The site on this cupin domain-containing protein is made almost entirely of loops, rich in proline and other nonpolar residues, with a few polar side chains and exposed backbone groups. The chemical problem is to cover that uneven surface without stranding its hydrogen-bonding groups.

Target sequence: MIKQALLSLSLLTLIGTANAQMKPAIDSKILLQSSSSWDGTPYVAYPQGQPELTVRKVTMAPGSSFDWHSHPMPAAGYVVSGELIVQARDSDKTVTLTAGQVLPEMNNIVHRGLSGNSPTELIVFYAGTPGMPISVEPTN

The starting design is a 65-residue helical minibinder, which the model cannot confidently place on the target: DLEEEAKLRRLIALYEWYIIPAEEMLKAGGLSPEARRRIERLIRFYERVVEELKRELARAERARQ

Modelled complex:
Amino acid sequence: MIKQALLSLSLLTLIGTANAQMKPAIDSKILLQSSSSWDGTPYVAYPQGQPELTVRKVTMAPGSSFDWHSHPMPAAGYVVSGELIVQARDSDKTVTLTAGQVLPEMNNIVHRGLSGNSPTELIVFYAGTPGMPISVEPTN
Amino acid sequence: DLEEEAKLRRLIALYEWYIIPAEEMLKAGGLSPEARRRIERLIRFYERVVEELKRELARAERARQ
Repeated sequence: MIKQALLSLSLLTLIGTANAQMKPAIDSKILLQSSSSWDGTPYVAYPQGQPELTVRKVTMAPGSSFDWHSHPMPAAGYVVSGELIVQARDSDKTVTLTAGQVLPEMNNIVHRGLSGNSPTELIVFYAGTPGMPISVEPTN
Repeated sequence: DLEEEAKLRRLIALYEWYIIPAEEMLKAGGLSPEARRRIERLIRFYERVVEELKRELARAERARQ
């Protein structure tokens, strides 16, 4: 009789998994890591000389476009809101980006940006050098 | 004017500099056929832009004299 009472030890399956997941104090995500522009052309180099960083805020009315241009340095464009369409002049390639996406911008390739049917806002970073223009008009 | 000439010299130096690593990428190999064609197109673009900028610089230098 005493042995049966000792053998009825409850098997408490401890399902005490702490489901409280702690959010990290710092959370980071890579939005762009590329050695090529959006069309697959490899970036060749950063400009020679002392670095000069430029960050530009761009606002585009719906259905607007830039003129054809090139950038003499590597750059990246973050789409804050709206829709950005980028067109390469000589290849006729295009890419479309929406909010939260990052464009690996074209270096020394003639292109232009167009907004879609919505107001579009960008933050664009350029990795240049002092005295270098951010944009260059095509010579032809 | 001297400021315009300085801008032209800076752009010439930039585009000439880019030709060097672009040619080295072609020599090293390992590019896809498509990437190779794009780098070759970039080199031709650099060469054309440098030649035009040099002509503009020569015109500006003659006009200053």

All structures and outcomes here are computed predictions, and real binding may differ. Each round is compared with the parent sequence, the best design so far; substitutions always refer to the binder.

Round 1 tries Y18->I + F45->L, which is predicted to diminish binding. Each helix trades an aromatic ring for a smaller aliphatic group. Neither design docks convincingly, so no contacts explain the drop.

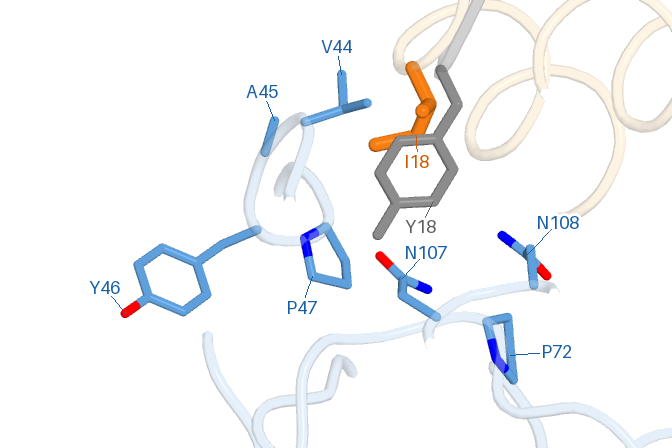
Y18->I near target V44, A45, P72 and N108, with the old side chain gray, the new one orange and target residues blue. Each close-up shows one of several predicted models, with close polar atoms joined by dashes; the discussion ignores those that don't recur across predictions.

With R10->Q + Y18->A in round 2, predicted affinity decreases. Helix 1 gives up a charge and a ring, and the placement stays uncertain. The starting design remains the parent.

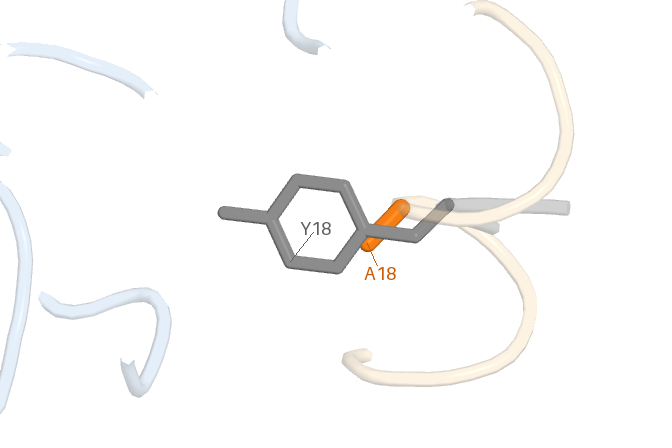
Y18->A, with the old binder overlaid on the new pose and no target residue near enough to draw.

Round 3, L11->F + I39->V, is predicted to boost binding and becomes the parent sequence. A defined pose emerges: F11 on helix 1 lies against target M132, P133 and V136, while V39 on helix 2 meets target P42. A flat ring suits methionine and proline surfaces, though either substitution could be responsible.

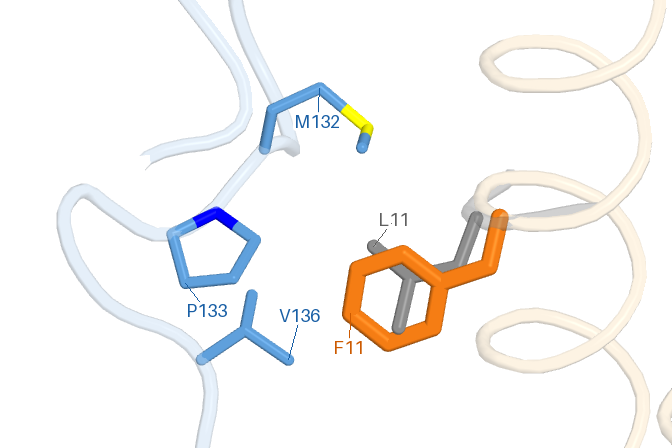
L11->F beside target M132, P133 and V136.

Y15->T + P21->W, in round 4, is predicted to be strongly deleterious. In the parent, binder Y15 grazes target N108 and binder P21 rests on target V44 and A45. The variant has no reliable pose; tryptophan may be too bulky there, or threonine a poor helix former.

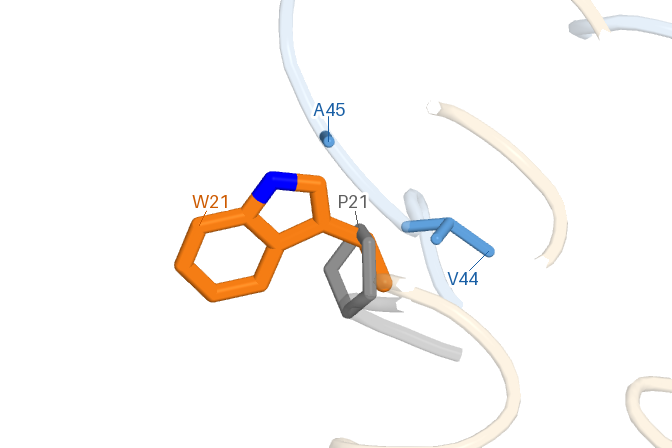
P21->W beside target V44 and A45.

Round 5 brings L14->A + L42->I, and predicted affinity decreases sharply. Binder L14 normally covers target P47, P72 and M132, and binder L42 touches target T41. Alanine's short reach or isoleucine's branching near the backbone could explain why the pose dissolves.

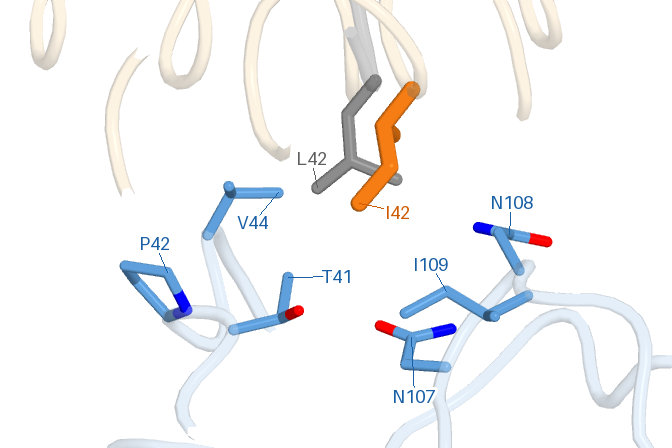
L42->I among target T41, P42, V44 and N108.

In round 6, W17->Y + R38->N is expected to be a much weaker binder. The parent's W17 spreads over target A45, P47 and Q48. Its R38 forms a salt bridge and a backbone hydrogen bond with target D39, despite the like charge of target K93 nearby. With a smaller ring and a short, neutral amide, docking becomes uncertain.

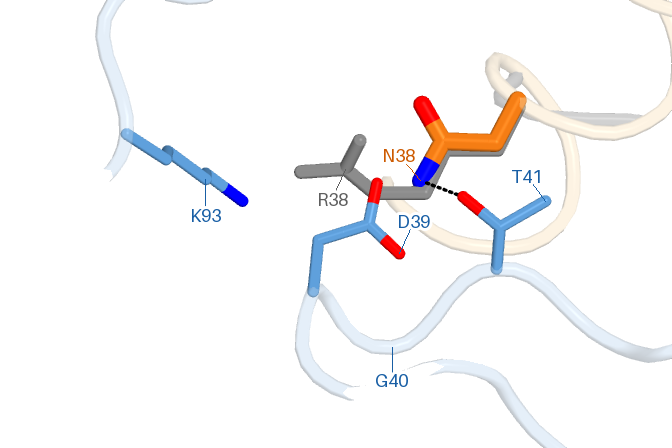
R38->N with target D39, G40, T41 and K93.

Round 7, Y15->L + Y46->A, underperforms in silico. Binder L15 skims target N108 just as tyrosine does, but binder A46 cannot reproduce its predecessor's packing on that residue. Uncovering the asparagine is a plausible cost, although helix 1 contacts also shift.

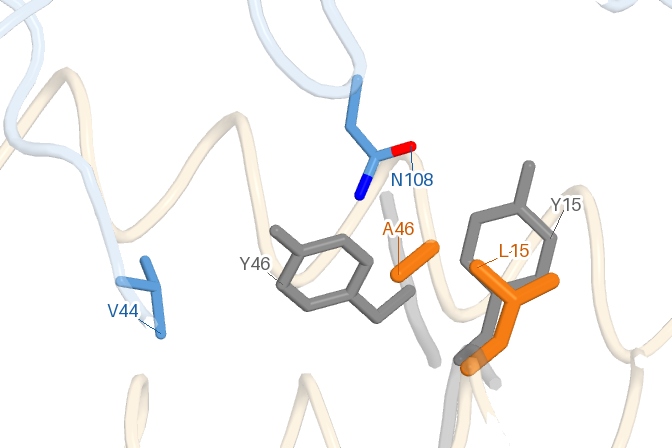
Y46->A and Y15->L near target V44 and N108.

R10->P + A35->P is predicted to be neutral in round 8, so the parent stays. Binder position 10 only brushes target M132 before and after, and position 35 keeps its contact with target P42. Binder Y46 gains a hydrogen bond to target N108, perhaps offsetting the strain prolines usually put on helices.

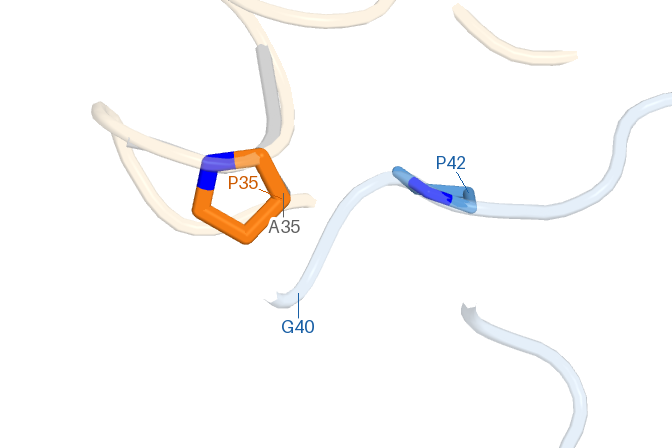
A35->P beside target G40 and P42.

Round 9 tests Y18->L + P21->K, which is predicted to be deleterious. Both original residues sit on target V44 and A45, and binder Y18 also hydrogen-bonds to the backbone of target P72. Leucine has no hydroxyl for that bond, which may contribute to the loss of a dependable pose.

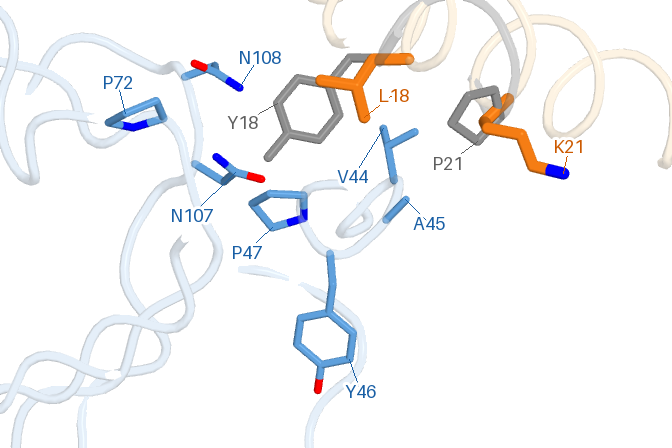
Y18->L and P21->K around target V44, A45 and P72.

For M25->F + Y46->R in round 10, predicted affinity decreases steeply. The parent fits flexible M25 against target P42 and V44, and its Y46 against target N108. A rigid ring at the former and a charge at the latter leave no settled pose, and either could be the cause.

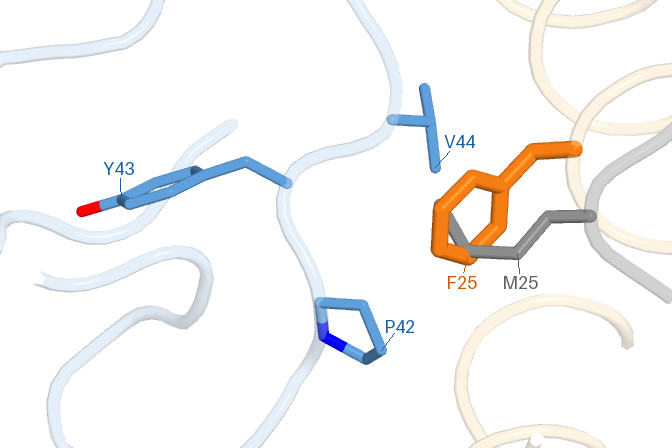
M25->F next to target P42, Y43 and V44.

Round 11, K7->R + E52->R, outperforms in silico and is carried forward. Binder position 7 stays off the target. Position 52 on helix 2, previously unengaged, now packs against target T139 and hydrogen-bonds to it, so arginine's reach is the likelier explanation.

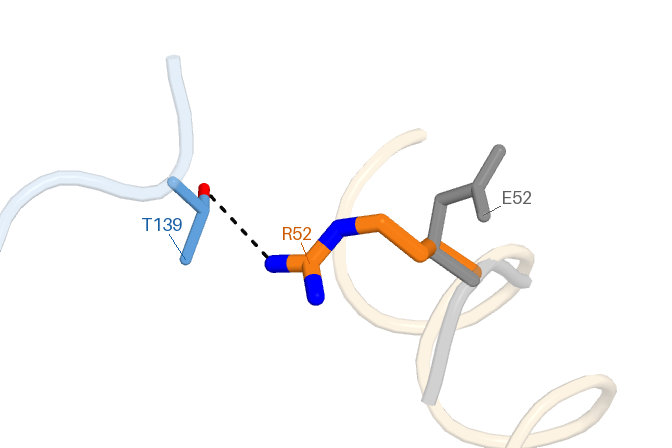
E52->R beside target T139.

In round 12, R10->K + V49->F is predicted to diminish binding greatly. Binder position 10 moves its backbone hydrogen bond from target G131 to P130, and F49 lies on target T139, which valine only grazes. Binder L14 leaves target P72 and binder W17 loses its bond to the target Y46 backbone, but other contacts form, so the size of the drop is unexplained.

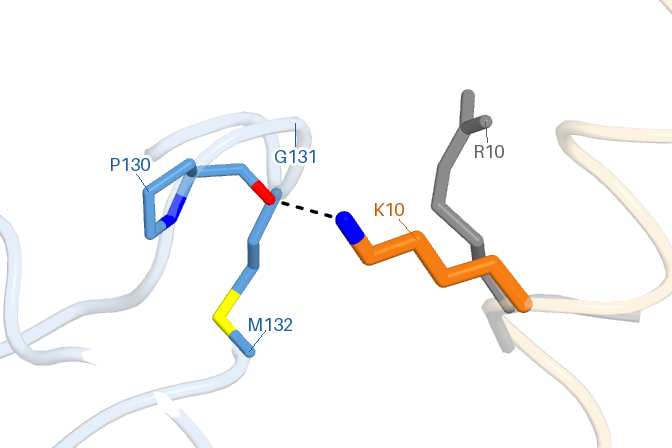
R10->K near target P130, G131 and M132.

Round 13 pairs R10->K + L53->A; predicted affinity increases, giving a new parent sequence. Binder K10 again bonds to the target P130 backbone, so that switch alone is unlikely to explain round 12. Binder position 53 has no lasting target contact either way. Any effect of alanine is presumably indirect, as binder L14 shifts from target P47 and P72 toward Q48 and T129.

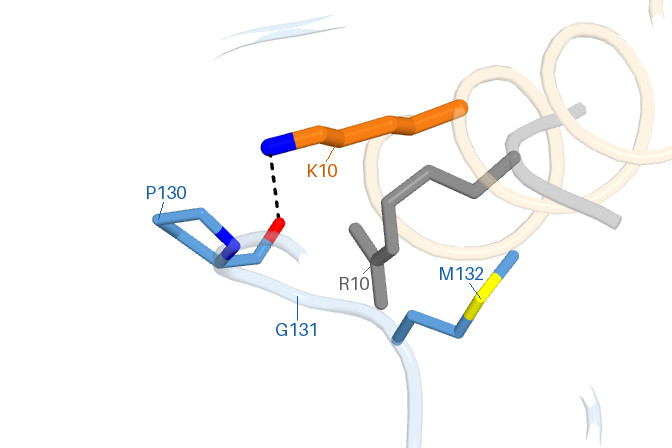
R10->K alongside the target loop of P130, G131 and M132.

W17->G + V49->G, in round 14, is expected to be a far weaker binder. It strips the binder of the indole resting on target Q48 and the valine skimming target T139. Glycine also destabilizes helices, so the uncertain docking could reflect poorer folding as well as lost surface.

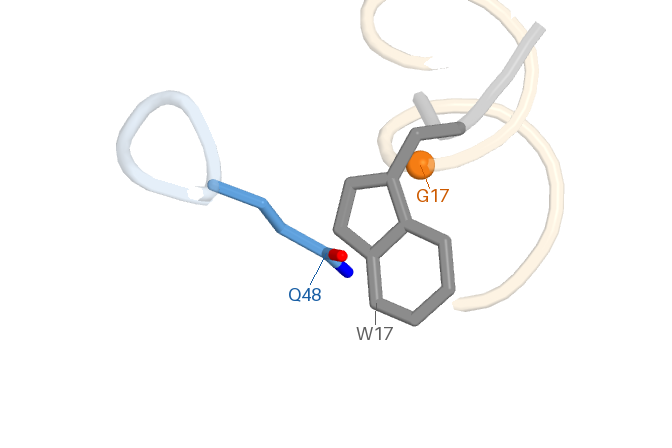
W17->G beside target Q48.

Round 15, L14->F + R52->A, is predicted to be deleterious. Binder F14 exchanges target Q48 for P47 and P72 while keeping T129 and M132. Binder A52 still touches target T139 but cannot make arginine's hydrogen bonds to the backbone of target E137 and P138. Binder Y15 also releases target N108, so the polar losses may outweigh the added packing.

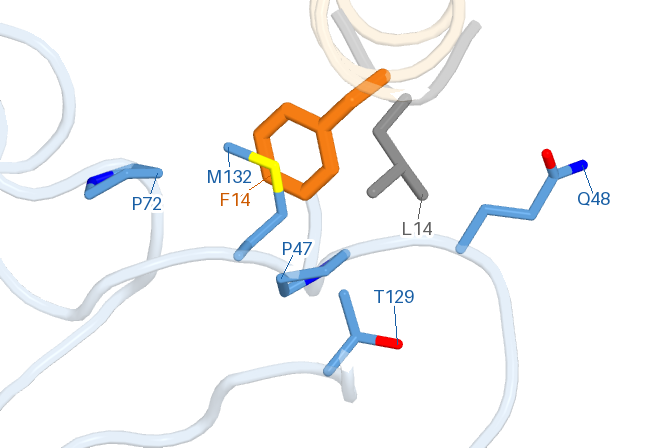
L14->F among target P47, Q48, P72, T129 and M132.

With K10->M + R52->Y, round 16 underperforms in silico. Binder M10 swaps a backbone hydrogen bond at target P130 for packing on P133, and Y52 makes no persistent target contact. Both positions lose positively charged donors, which suit exposed backbone carbonyls.

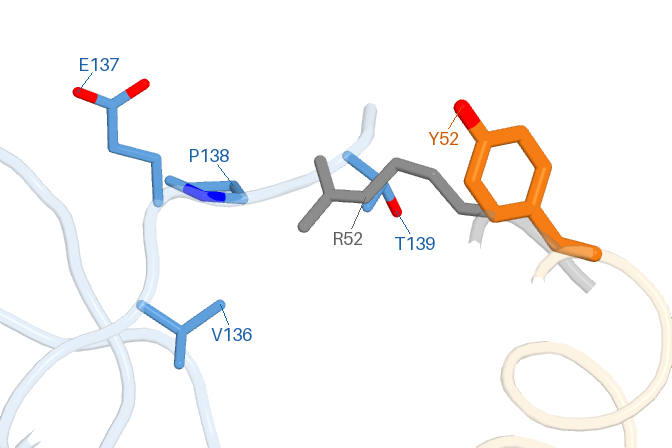
R52->Y near target V136, E137, P138 and T139.

Round 17 makes P21->Q + A22->V, and predicted affinity decreases markedly. Binder Q21 still meets target V44 and A45, V22 still meets V44, and binder W17 even gains packing. The contacts do not account for the result, though valine may crowd a spot sized for alanine.

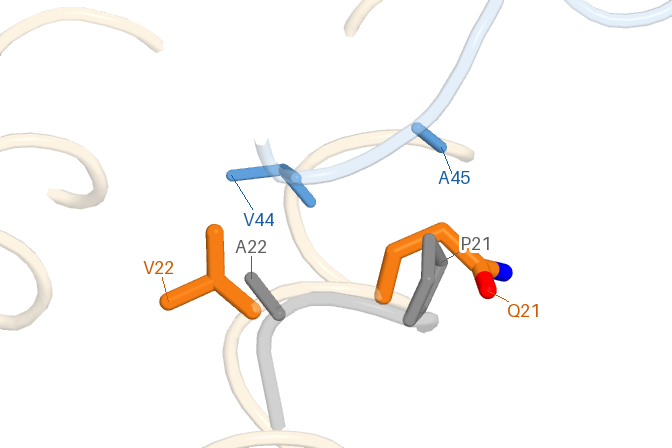
P21->Q and A22->V against target V44 and A45.

Y15->L + L42->A, in round 18, is predicted to diminish binding severely. The parent's Y15 now packs on target P72 and N108 and hydrogen-bonds to the latter, while its L42 spans target T41 and N108. Trimming both probably uncovers the asparagine, and the model no longer settles on a pose.

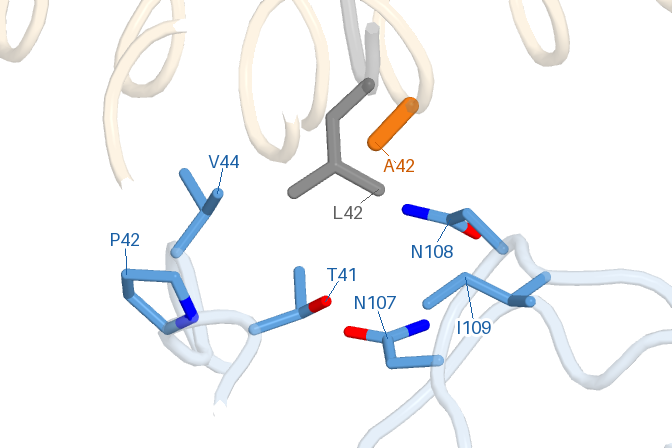
L42->A near target T41, P42, V44 and N108.

Round 19, P21->E + V49->F, is predicted to be beneficial and is kept. Binder E21 retains target A45 but leaves V44, and F49 has no stable target contact, unlike valine's light touch on T139. Binder F11 picks up target P72 and M132, and binder L14 regains P47. Removing proline may let helix 1 reseat, but the other replacements at 21, also paired, underperform in silico. V49->F appears in round 12 too, so context evidently matters.

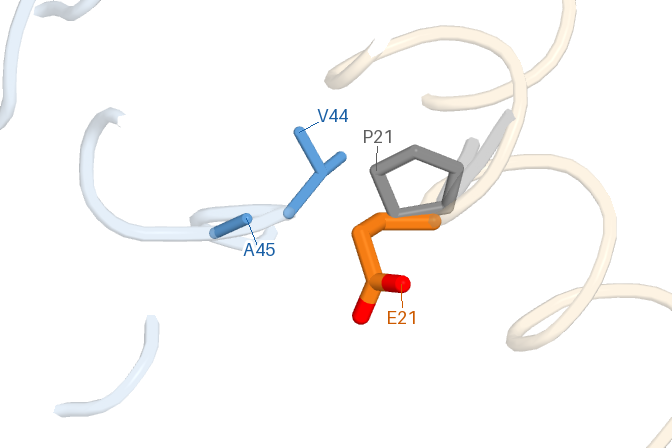
P21->E beside target V44 and A45.

That design is the overall best, with a confidently modelled interface and far stronger predicted binding than the start. It carries K7->R + R10->K + L11->F + P21->E + V49->F + I39->V + E52->R + L53->A.

Final sequence: DLEEEARLRKFIALYEWYIIEAEEMLKAGGLSPEARRRVERLIRFYERFVERAKRELARAERARQ

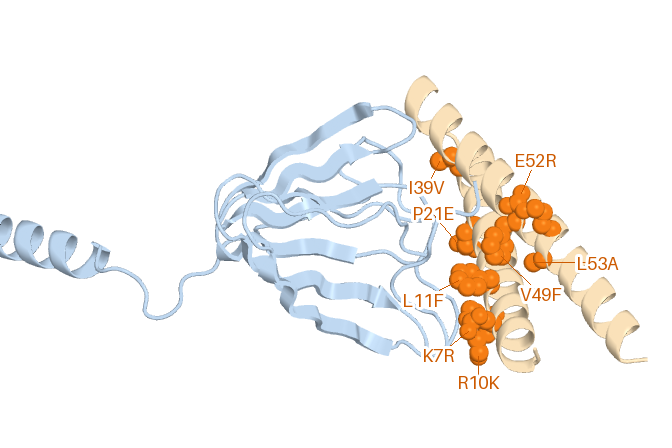
The final complex, with the target pale blue, the binder pale orange and side chains that differ from the start as orange spheres.

The predictions favor a largely hydrophobic, aromatic face on helix 1. Binder F11 and L14 cover the target patch around P72 and M132. Binder W17 and Y18 lie along target V44 to Q48 and hydrogen-bond to the backbone of target Y46 and P72, respectively. Small A22 and flexible M25 on the binder fit against target V44.

On helix 2, the models favor compact V39 against target P42, leucine at 42 against target T41, and arginine at 38 for target D39. Target N108 is best surrounded by binder Y15, F45 and Y46, with the tyrosines supplying hydrogen bonds. Positive side chains at binder positions 10 and 52 also look useful, though the final model keeps neither of their earlier hydrogen bonds.

The predictions argue against shrinking the central aromatics or leucines, introducing helical glycines, or adding bulk at binder positions 22 and 25. Since every substitution is tested in a pair, these preferences remain inferences.